The target is a PTS EIIB type-2 domain-containing protein from the Terrabacteria group.

Target sequence: MKKVYLVCGTGIATSSILRVKIEEYLYDHNMQATVQQLRVAELNPGLIDADVIVSTTAIPPEIQEKAPVVDGIPLITGIGEQEALQKVLEILKAKP

Starting minibinder: SDERKENIKLGLTIILDDLKEVGGDPDLIDEGEAVIDNDDDEDFEEKVEKTYKKIKAAIDAALS

This is the structural model for those sequences.
């Protein structure tokens, strides 16, 4: 089972919309994954168990060393949305 | 559509807030806000994409 961290600097309503977009895309592409919503302050470099992080806010460099980061702003704007979702899928597919 | 423009402005606003939080270049902040204020320009989405990339790069540099 793959795991996606969704890290948003915005309010909970925007985070829920992004979670659904990610979940629906991965489901439609037969990728079994869970999406866990986190705030930046909840990220612990010693406990990163995500296969990919999707973030709408700046991620500290020490976290970026632990997992691939995909920019989530395209999921909000719709500009480059499909490319961002495809990148998430490709990263998850490359994981054992 | 008006919904698409609002979503685009929301995304740019979010990353602008990050740029402000890291003490980013005021001229770049002003550039981003001007793009938001001129959402009726024919090249609005192109400007958003270009400005977004600049802002993202500036945030990454500030955090490195």
């Amino acid at each position: 089972m793959k795991k996606v961290y969704l890290v948003c600097g915005t309010g909970i309503a925007t985070s829920s919309i992004l979670r659904v977009k990610i979940e629906e895309y991965l489901y439609d592409h037969n990728m079994q994954a869970t999406v866990q919503q986190l705030r930046v302050a909840e990220l612990n470099p010693g406990l990163i168990d995500a296969d990919v992080i999707v973030s709408t806010t700046a991620i500290p460099p020490e976290i970026q060393e632990k997992a691939p980061v995909v920019d989530g702003i395209p999921l909000i704007t719709g500009i480059g949305e499909q490319e961002a979702l495809q990148k998430v899928l490709e990263i998850l597919k490359a994981k054992p | 559509s008006d919904e698409r423009k609002e979503n685009i402005k929301l995304g740019l606003t979010i990353i602008l807030d990050d740029l402000k939080e890291v003490g980013g270049d005021p001229d770049l902040i002003d550039e981003g806000e001007a793009v938001i204020d001129n959402d009726d320009d024919e090249d609005f989405e192109e400007k958003v994409e270009k400005t977004y990339k600049k802002i993202k790069a500036a945030i990454d540099a500030a955090l490195s």

All structures and effects here come from comparing computed predictions, not from measurements.

## Candidate 1: Gly11Ala

The starting design is the first reference. Its Gly11, in helix 1, lightly touches target Ile73, Ile76 and Thr77. What does Gly11Ala do?

Result: Computed binding goes down sharply, and the model cannot place the binder with confidence. The helix probably lies too close to the target here to admit even a methyl group.

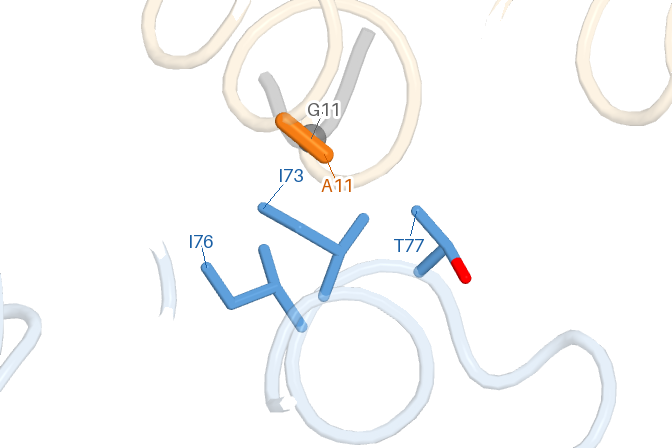
Gly11Ala, with the old residue in gray, the new one in orange, and target Ile73, Ile76 and Thr77 in blue. Each close-up shows one of several predicted models, with close polar atoms joined by dashes; the discussion ignores those that don't recur across predictions.

## Candidate 2: Ile59Met

Binder Ile59, in helix 3, grazes Ala58 in a target loop. Does the more flexible side chain of Ile59Met matter?

Result: Predicted affinity is about the same, and the reference stays. Methionine also grazes Ala58, so the two side chains seem interchangeable here.

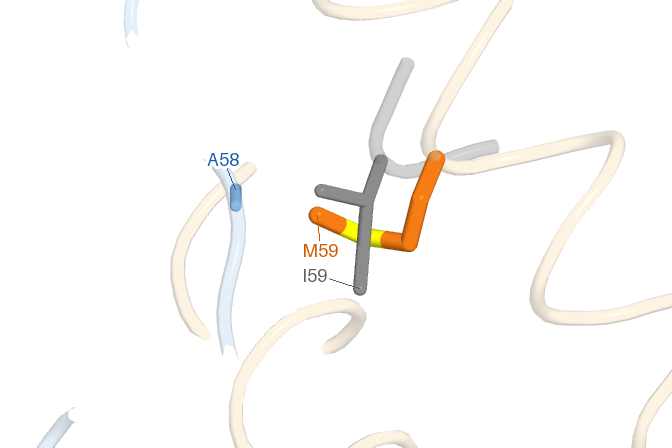
Ile59Met beside target Ala58.

## Candidate 3: Tyr52Leu

In helix 3, binder Tyr52 hydrogen-bonds to target Asp71 and rests against Ile73. How does Tyr52Leu fare?

Result: The candidate is predicted to bind far worse, with no reliable placement. Leucine lacks both the hydroxyl and the ring, and either loss could be responsible.

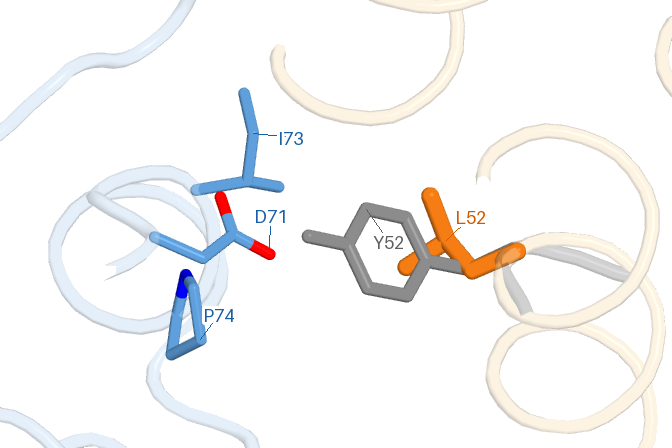
Tyr52Leu overlaid on the reference pose, with target Asp71, Ile73 and Pro74.

## Candidate 4: Leu63Lys

Binder Leu63, near the end of helix 3, sits against target Ala58. What happens when Leu63Lys puts a charge there?

Result: Predicted affinity decreases, and the binder's position becomes uncertain. The methyl group of Ala58 is probably better matched by a nonpolar neighbor.

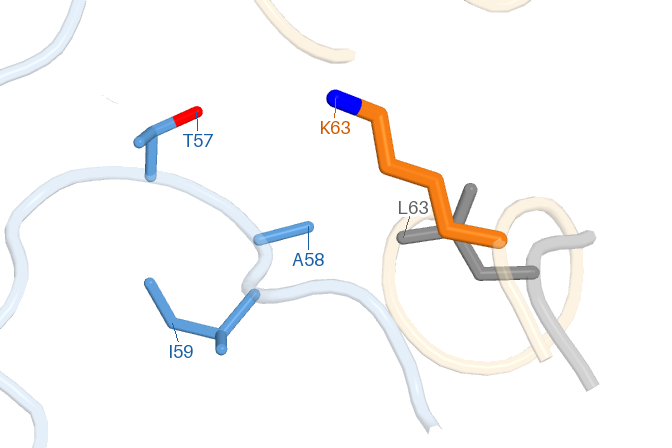
Leu63Lys near target Thr57, Ala58 and Ile59.

## Candidate 5: Asn7Ile

Asn7, in binder helix 1, brushes target Ile76 and Thr77. What follows when Asn7Ile makes it hydrophobic?

Result: By the model, the candidate is much less likely to bind, and no clear arrangement emerges. Isoleucine branches next to the backbone and may fit poorly, though such faint contacts do not settle the cause.

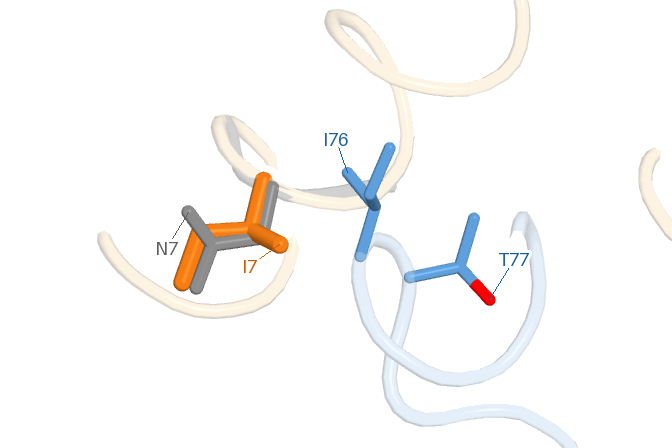
Asn7Ile overlaid on the reference pose, with target Ile76 and Thr77.

## Candidate 6: Ile59Trp

Binder Ile59 only just reaches target Ala58. How does the large ring introduced by Ile59Trp affect binding?

Result: The candidate is predicted to bind more weakly and lacks a dependable pose. Since methionine is tolerated, the likely problem is tryptophan's rigid bulk.

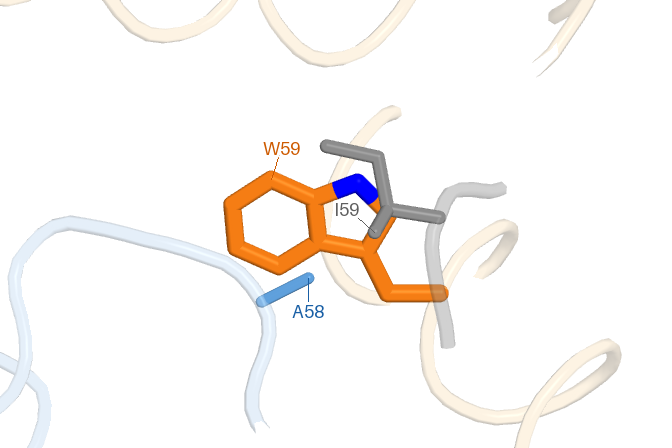
Ile59Trp overlaid on the reference pose, with target Ala58.

## Candidate 7: Ile8His

Binder Ile8, in helix 1, lies against target Thr77 and Ile79. What is the effect of Ile8His?

Result: Predicted affinity decreases steeply, and the model is unsure where the binder sits. A flat, polar ring probably covers this largely nonpolar patch less well than an aliphatic side chain.

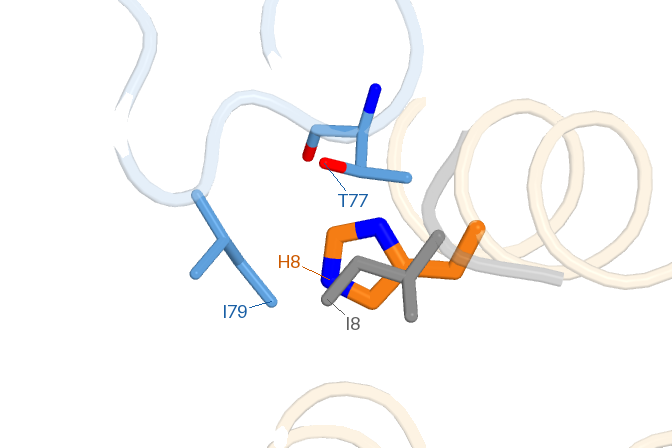
Ile8His beside target Thr77 and Ile79.

## Candidate 8: Glu45Leu

Binder Glu45, in helix 3, makes glancing contact with target Ile79. Does removing its charge with Glu45Leu change anything?

Result: Computed binding holds roughly level, so the reference stands. Leucine makes no consistent contact with the target, which suggests that its hydrophobic surface goes unused.

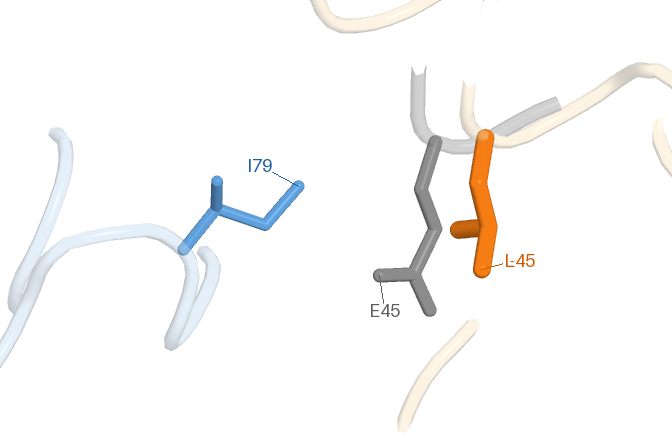
Glu45Leu with target Ile79.

## Candidate 9: Ile15Ser

Binder Ile15, in helix 1, has no consistent contact with the target. What comes of Ile15Ser?

Result: The candidate is predicted to bind much more tightly and becomes the reference. Ser15 only brushes target Ile73, too little to explain the gain. The smaller side chain may let the helix settle more comfortably against the target.

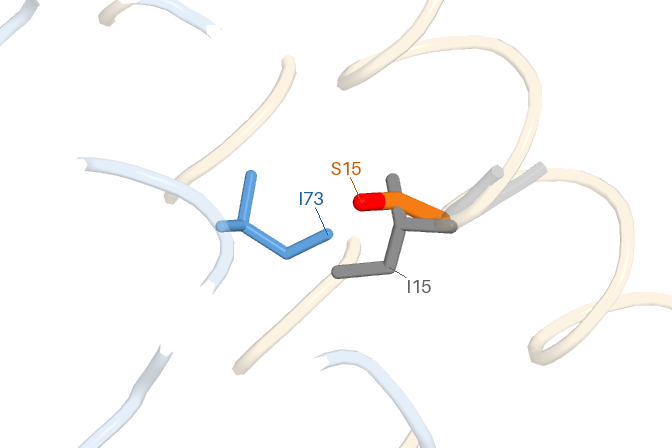
Ile15Ser near target Ile73.

## Candidate 10: Ile14Leu

In the reference, now carrying Ser15, Ile14 of helix 1 presses against target Ile73. Does a swap of isomers, Ile14Leu, register?

Result: Computed binding goes far down, leaving no trustworthy pose. The two residues are equal in size, so the position of the branch probably matters.

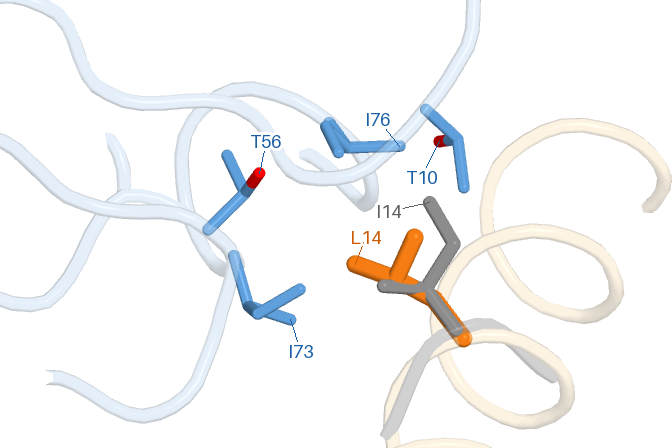
Ile14Leu overlaid on the reference pose, with target Thr10, Thr56, Ile73 and Ile76.

## Candidate 11: Ile8Leu

Binder Ile8 still rests on target Thr77 and Ile79. What does the same swap, Ile8Leu, do here?

Result: Predicted affinity is essentially unchanged, and the reference keeps Ile8. Leucine meets the same target residues, apparently serving equally well in this design.

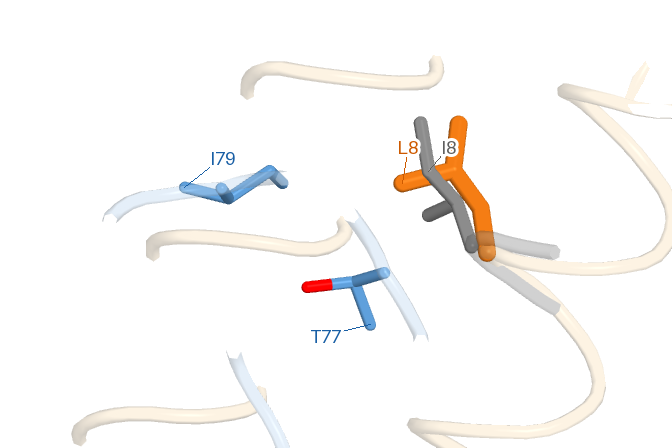
Ile8Leu beside target Thr77 and Ile79.

## Candidate 12: Leu63Phe

Binder Leu63 now skims target Ala58, Ile59 and Pro61. How does the aromatic mutation Leu63Phe compare?

Result: This candidate is predicted to bind much worse. Phenylalanine sits more firmly on Ala58 but loses the other light contacts. Together with Leu63Lys, this suggests a preference for a nonpolar side chain of moderate size.

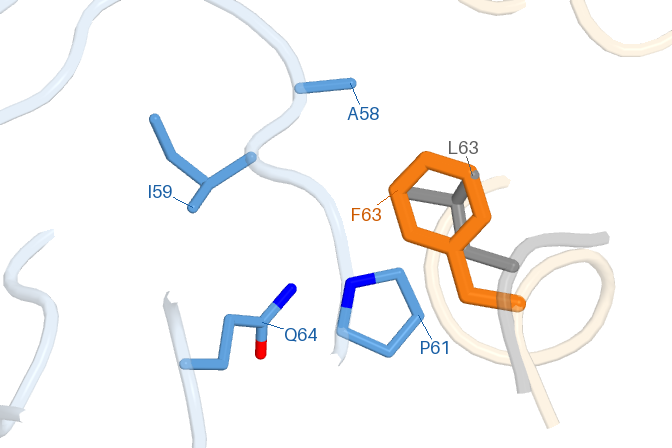
Leu63Phe with target Ala58, Ile59, Pro61 and Gln64.

## Candidate 13: Val48Tyr

Binder Val48, in helix 3, just reaches Ile79 in a target loop. What happens when Val48Tyr enlarges it?

Result: Predicted affinity increases, and this candidate becomes the reference. Tyr48 lies against target Ile79, while binder Ile8 loses its packing with target Thr77. The ring's better coverage of Ile79 probably outweighs that loss.

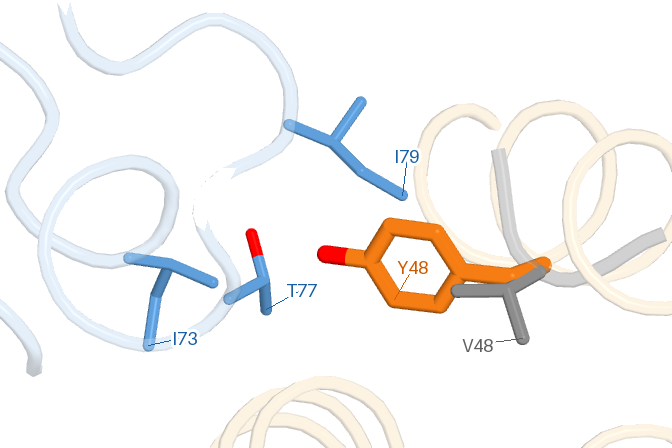
Val48Tyr with target Ile73, Thr77 and Ile79.

## Candidate 14: Asp18Pro

The reference now carries Ser15 and Tyr48. Its Asp18, in helix 1, rests against target Thr57 and hydrogen-bonds to both that residue and the backbone of Ala58. What does Asp18Pro do?

Result: Computed binding goes down greatly. The binder shifts, and Pro18 keeps no regular contact with the target. Proline cannot replace those hydrogen bonds and may also distort the helix.

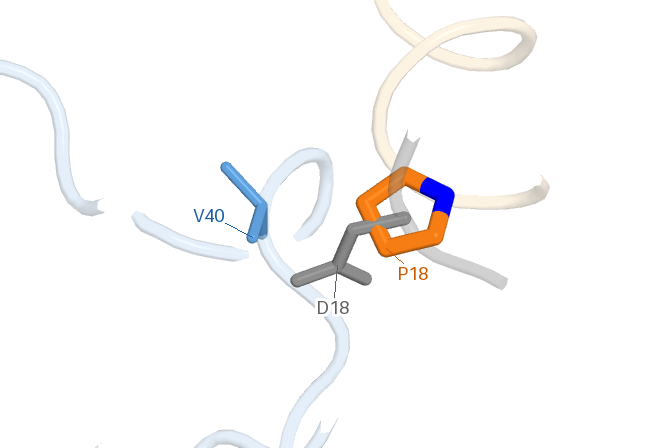
Asp18Pro, with the reference binder overlaid on the new pose and target Val40 shown.

## Candidate 15: Asn7Ile

Binder Asn7 still grazes target Ile76 and Thr77. How does Asn7Ile fare alongside Ser15 and Tyr48?

Result: Again the candidate is predicted to bind far more weakly, with no convincing placement. The repeat suggests a local problem that neither retained mutation relieves.

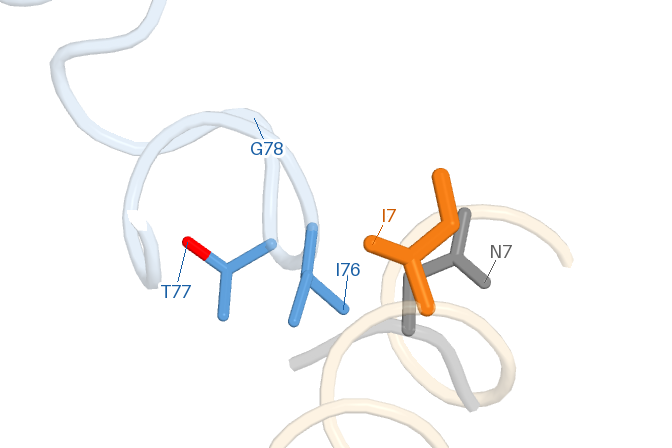
Asn7Ile near target Ile76, Thr77 and Gly78.

## Candidate 16: Ile8Leu

Binder Ile8 now packs only against target Ile79. What is the effect of Ile8Leu in this reference?

Result: Predicted affinity decreases sharply. Leucine meets both Thr77 and Ile79, so the contacts do not explain the drop. Because the mutation is neutral with Val48, the larger Tyr48 may restrict which shapes fit around Ile79.

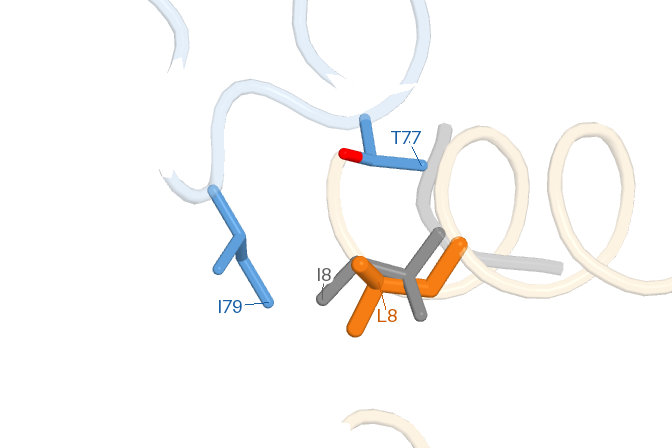
Ile8Leu with target Thr77 and Ile79.

## Candidate 17: Lys56Ser

Binder Lys56, in helix 3, has a marginal contact with Asp71 on a target strand. Does Lys56Ser make a difference?

Result: The model finds the candidate far less likely to bind and cannot position it reliably. Lysine's positive charge may attract Asp71 even without close packing, which serine cannot reproduce.

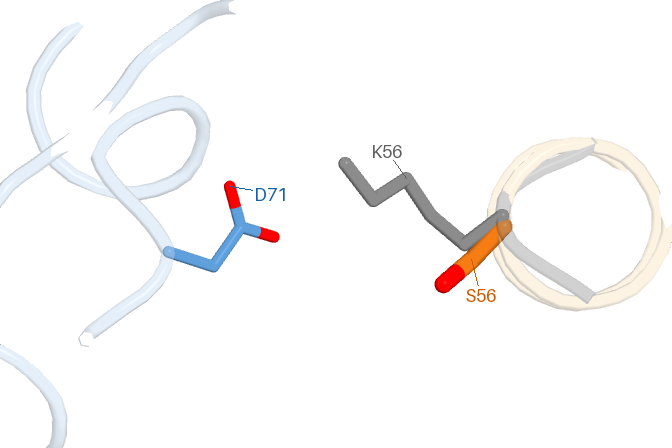
Lys56Ser overlaid on the reference pose, with target Asp71.

## Candidate 18: Ser15Asp

Binder Ser15 lightly touches target Ile73. What follows from Ser15Asp?

Result: Computed binding goes down steeply, and the pose is uncertain. A charge beside nonpolar Ile73 is probably costly. With isoleucine also disfavored, the position seems to suit something small and neutral.

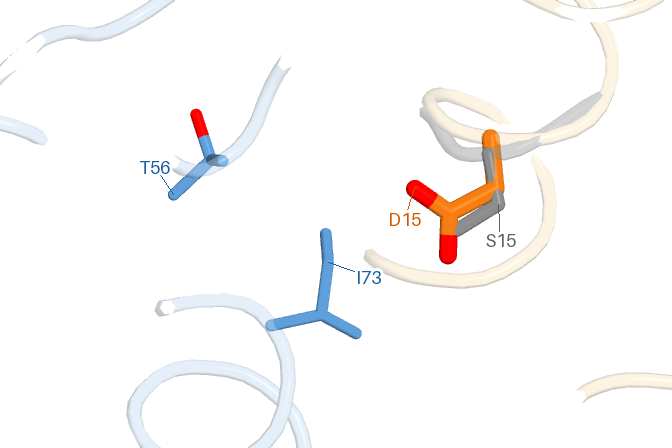
Ser15Asp overlaid on the reference pose, with target Thr56 and Ile73.

## Candidate 19: Ile14Thr

Binder Ile14 sits against target Ile73. Ile14Thr keeps the branch next to the backbone in a smaller, more polar residue. How does it compare?

Result: The candidate is predicted to bind worse, although Thr14 still meets target Ile73 and also reaches Thr10. Given the Ile14Leu outcome, this branching may preserve the fit, while isoleucine's extra nonpolar surface may improve it.

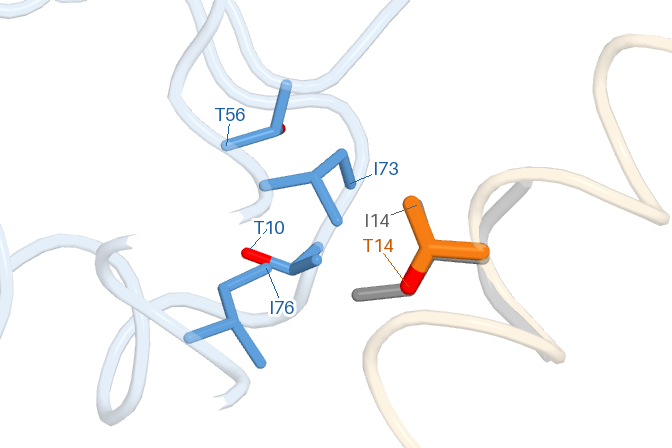
Ile14Thr with target Thr10, Thr56, Ile73 and Ile76.

## What the target wants

The best design is candidate 13, which carries Ile15Ser and Val48Tyr. It is predicted to bind much more tightly than the starting design, with a confidently modelled interface.

Final sequence: SDERKENIKLGLTISLDDLKEVGGDPDLIDEGEAVIDNDDDEDFEEKYEKTYKKIKAAIDAALS

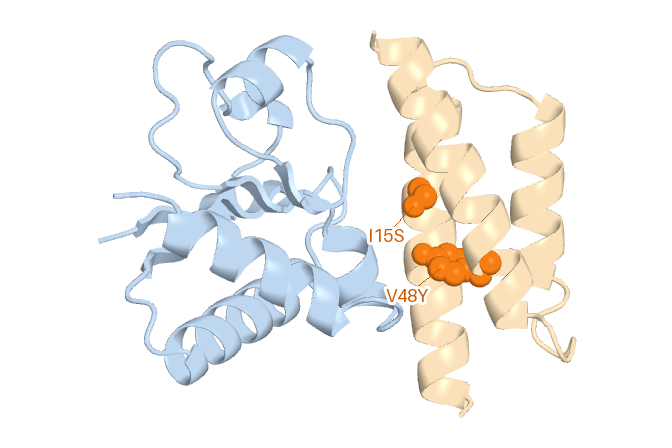
The final complex, with the target in pale blue, the binder in pale orange, and binder Ser15 and Tyr48 as orange spheres.

The predictions favor a binder that covers the target's hydrophobic Ile73, Ile76 and Ile79. Binder Ile14 and Tyr52 cover Ile73, and Leu10, which no candidate varies, covers Ile76. Binder Ile8, Glu45, Tyr48 and Glu49 gather around Ile79. Isoleucine is the preferred shape at position 14, tyrosine beats valine at 48, and position 8 favors an aliphatic residue, specifically isoleucine once Tyr48 is present.

Around that patch, the predictions favor keeping the binder's polar partners: Asp18 for target Thr57 and the Ala58 backbone, and Tyr52 and Lys56 for target Asp71. They also favor small residues where helix 1 approaches target Ile73, with glycine at 11 and serine at 15.

The binder changes they argue against are added bulk at 11, a large or acidic residue at 15, proline at 18, isoleucine at 7, large rings at 59 or 63, and lysine at 63. Several of these positions make only faint contact with the target, so a light contact does not mean that a residue is free to change.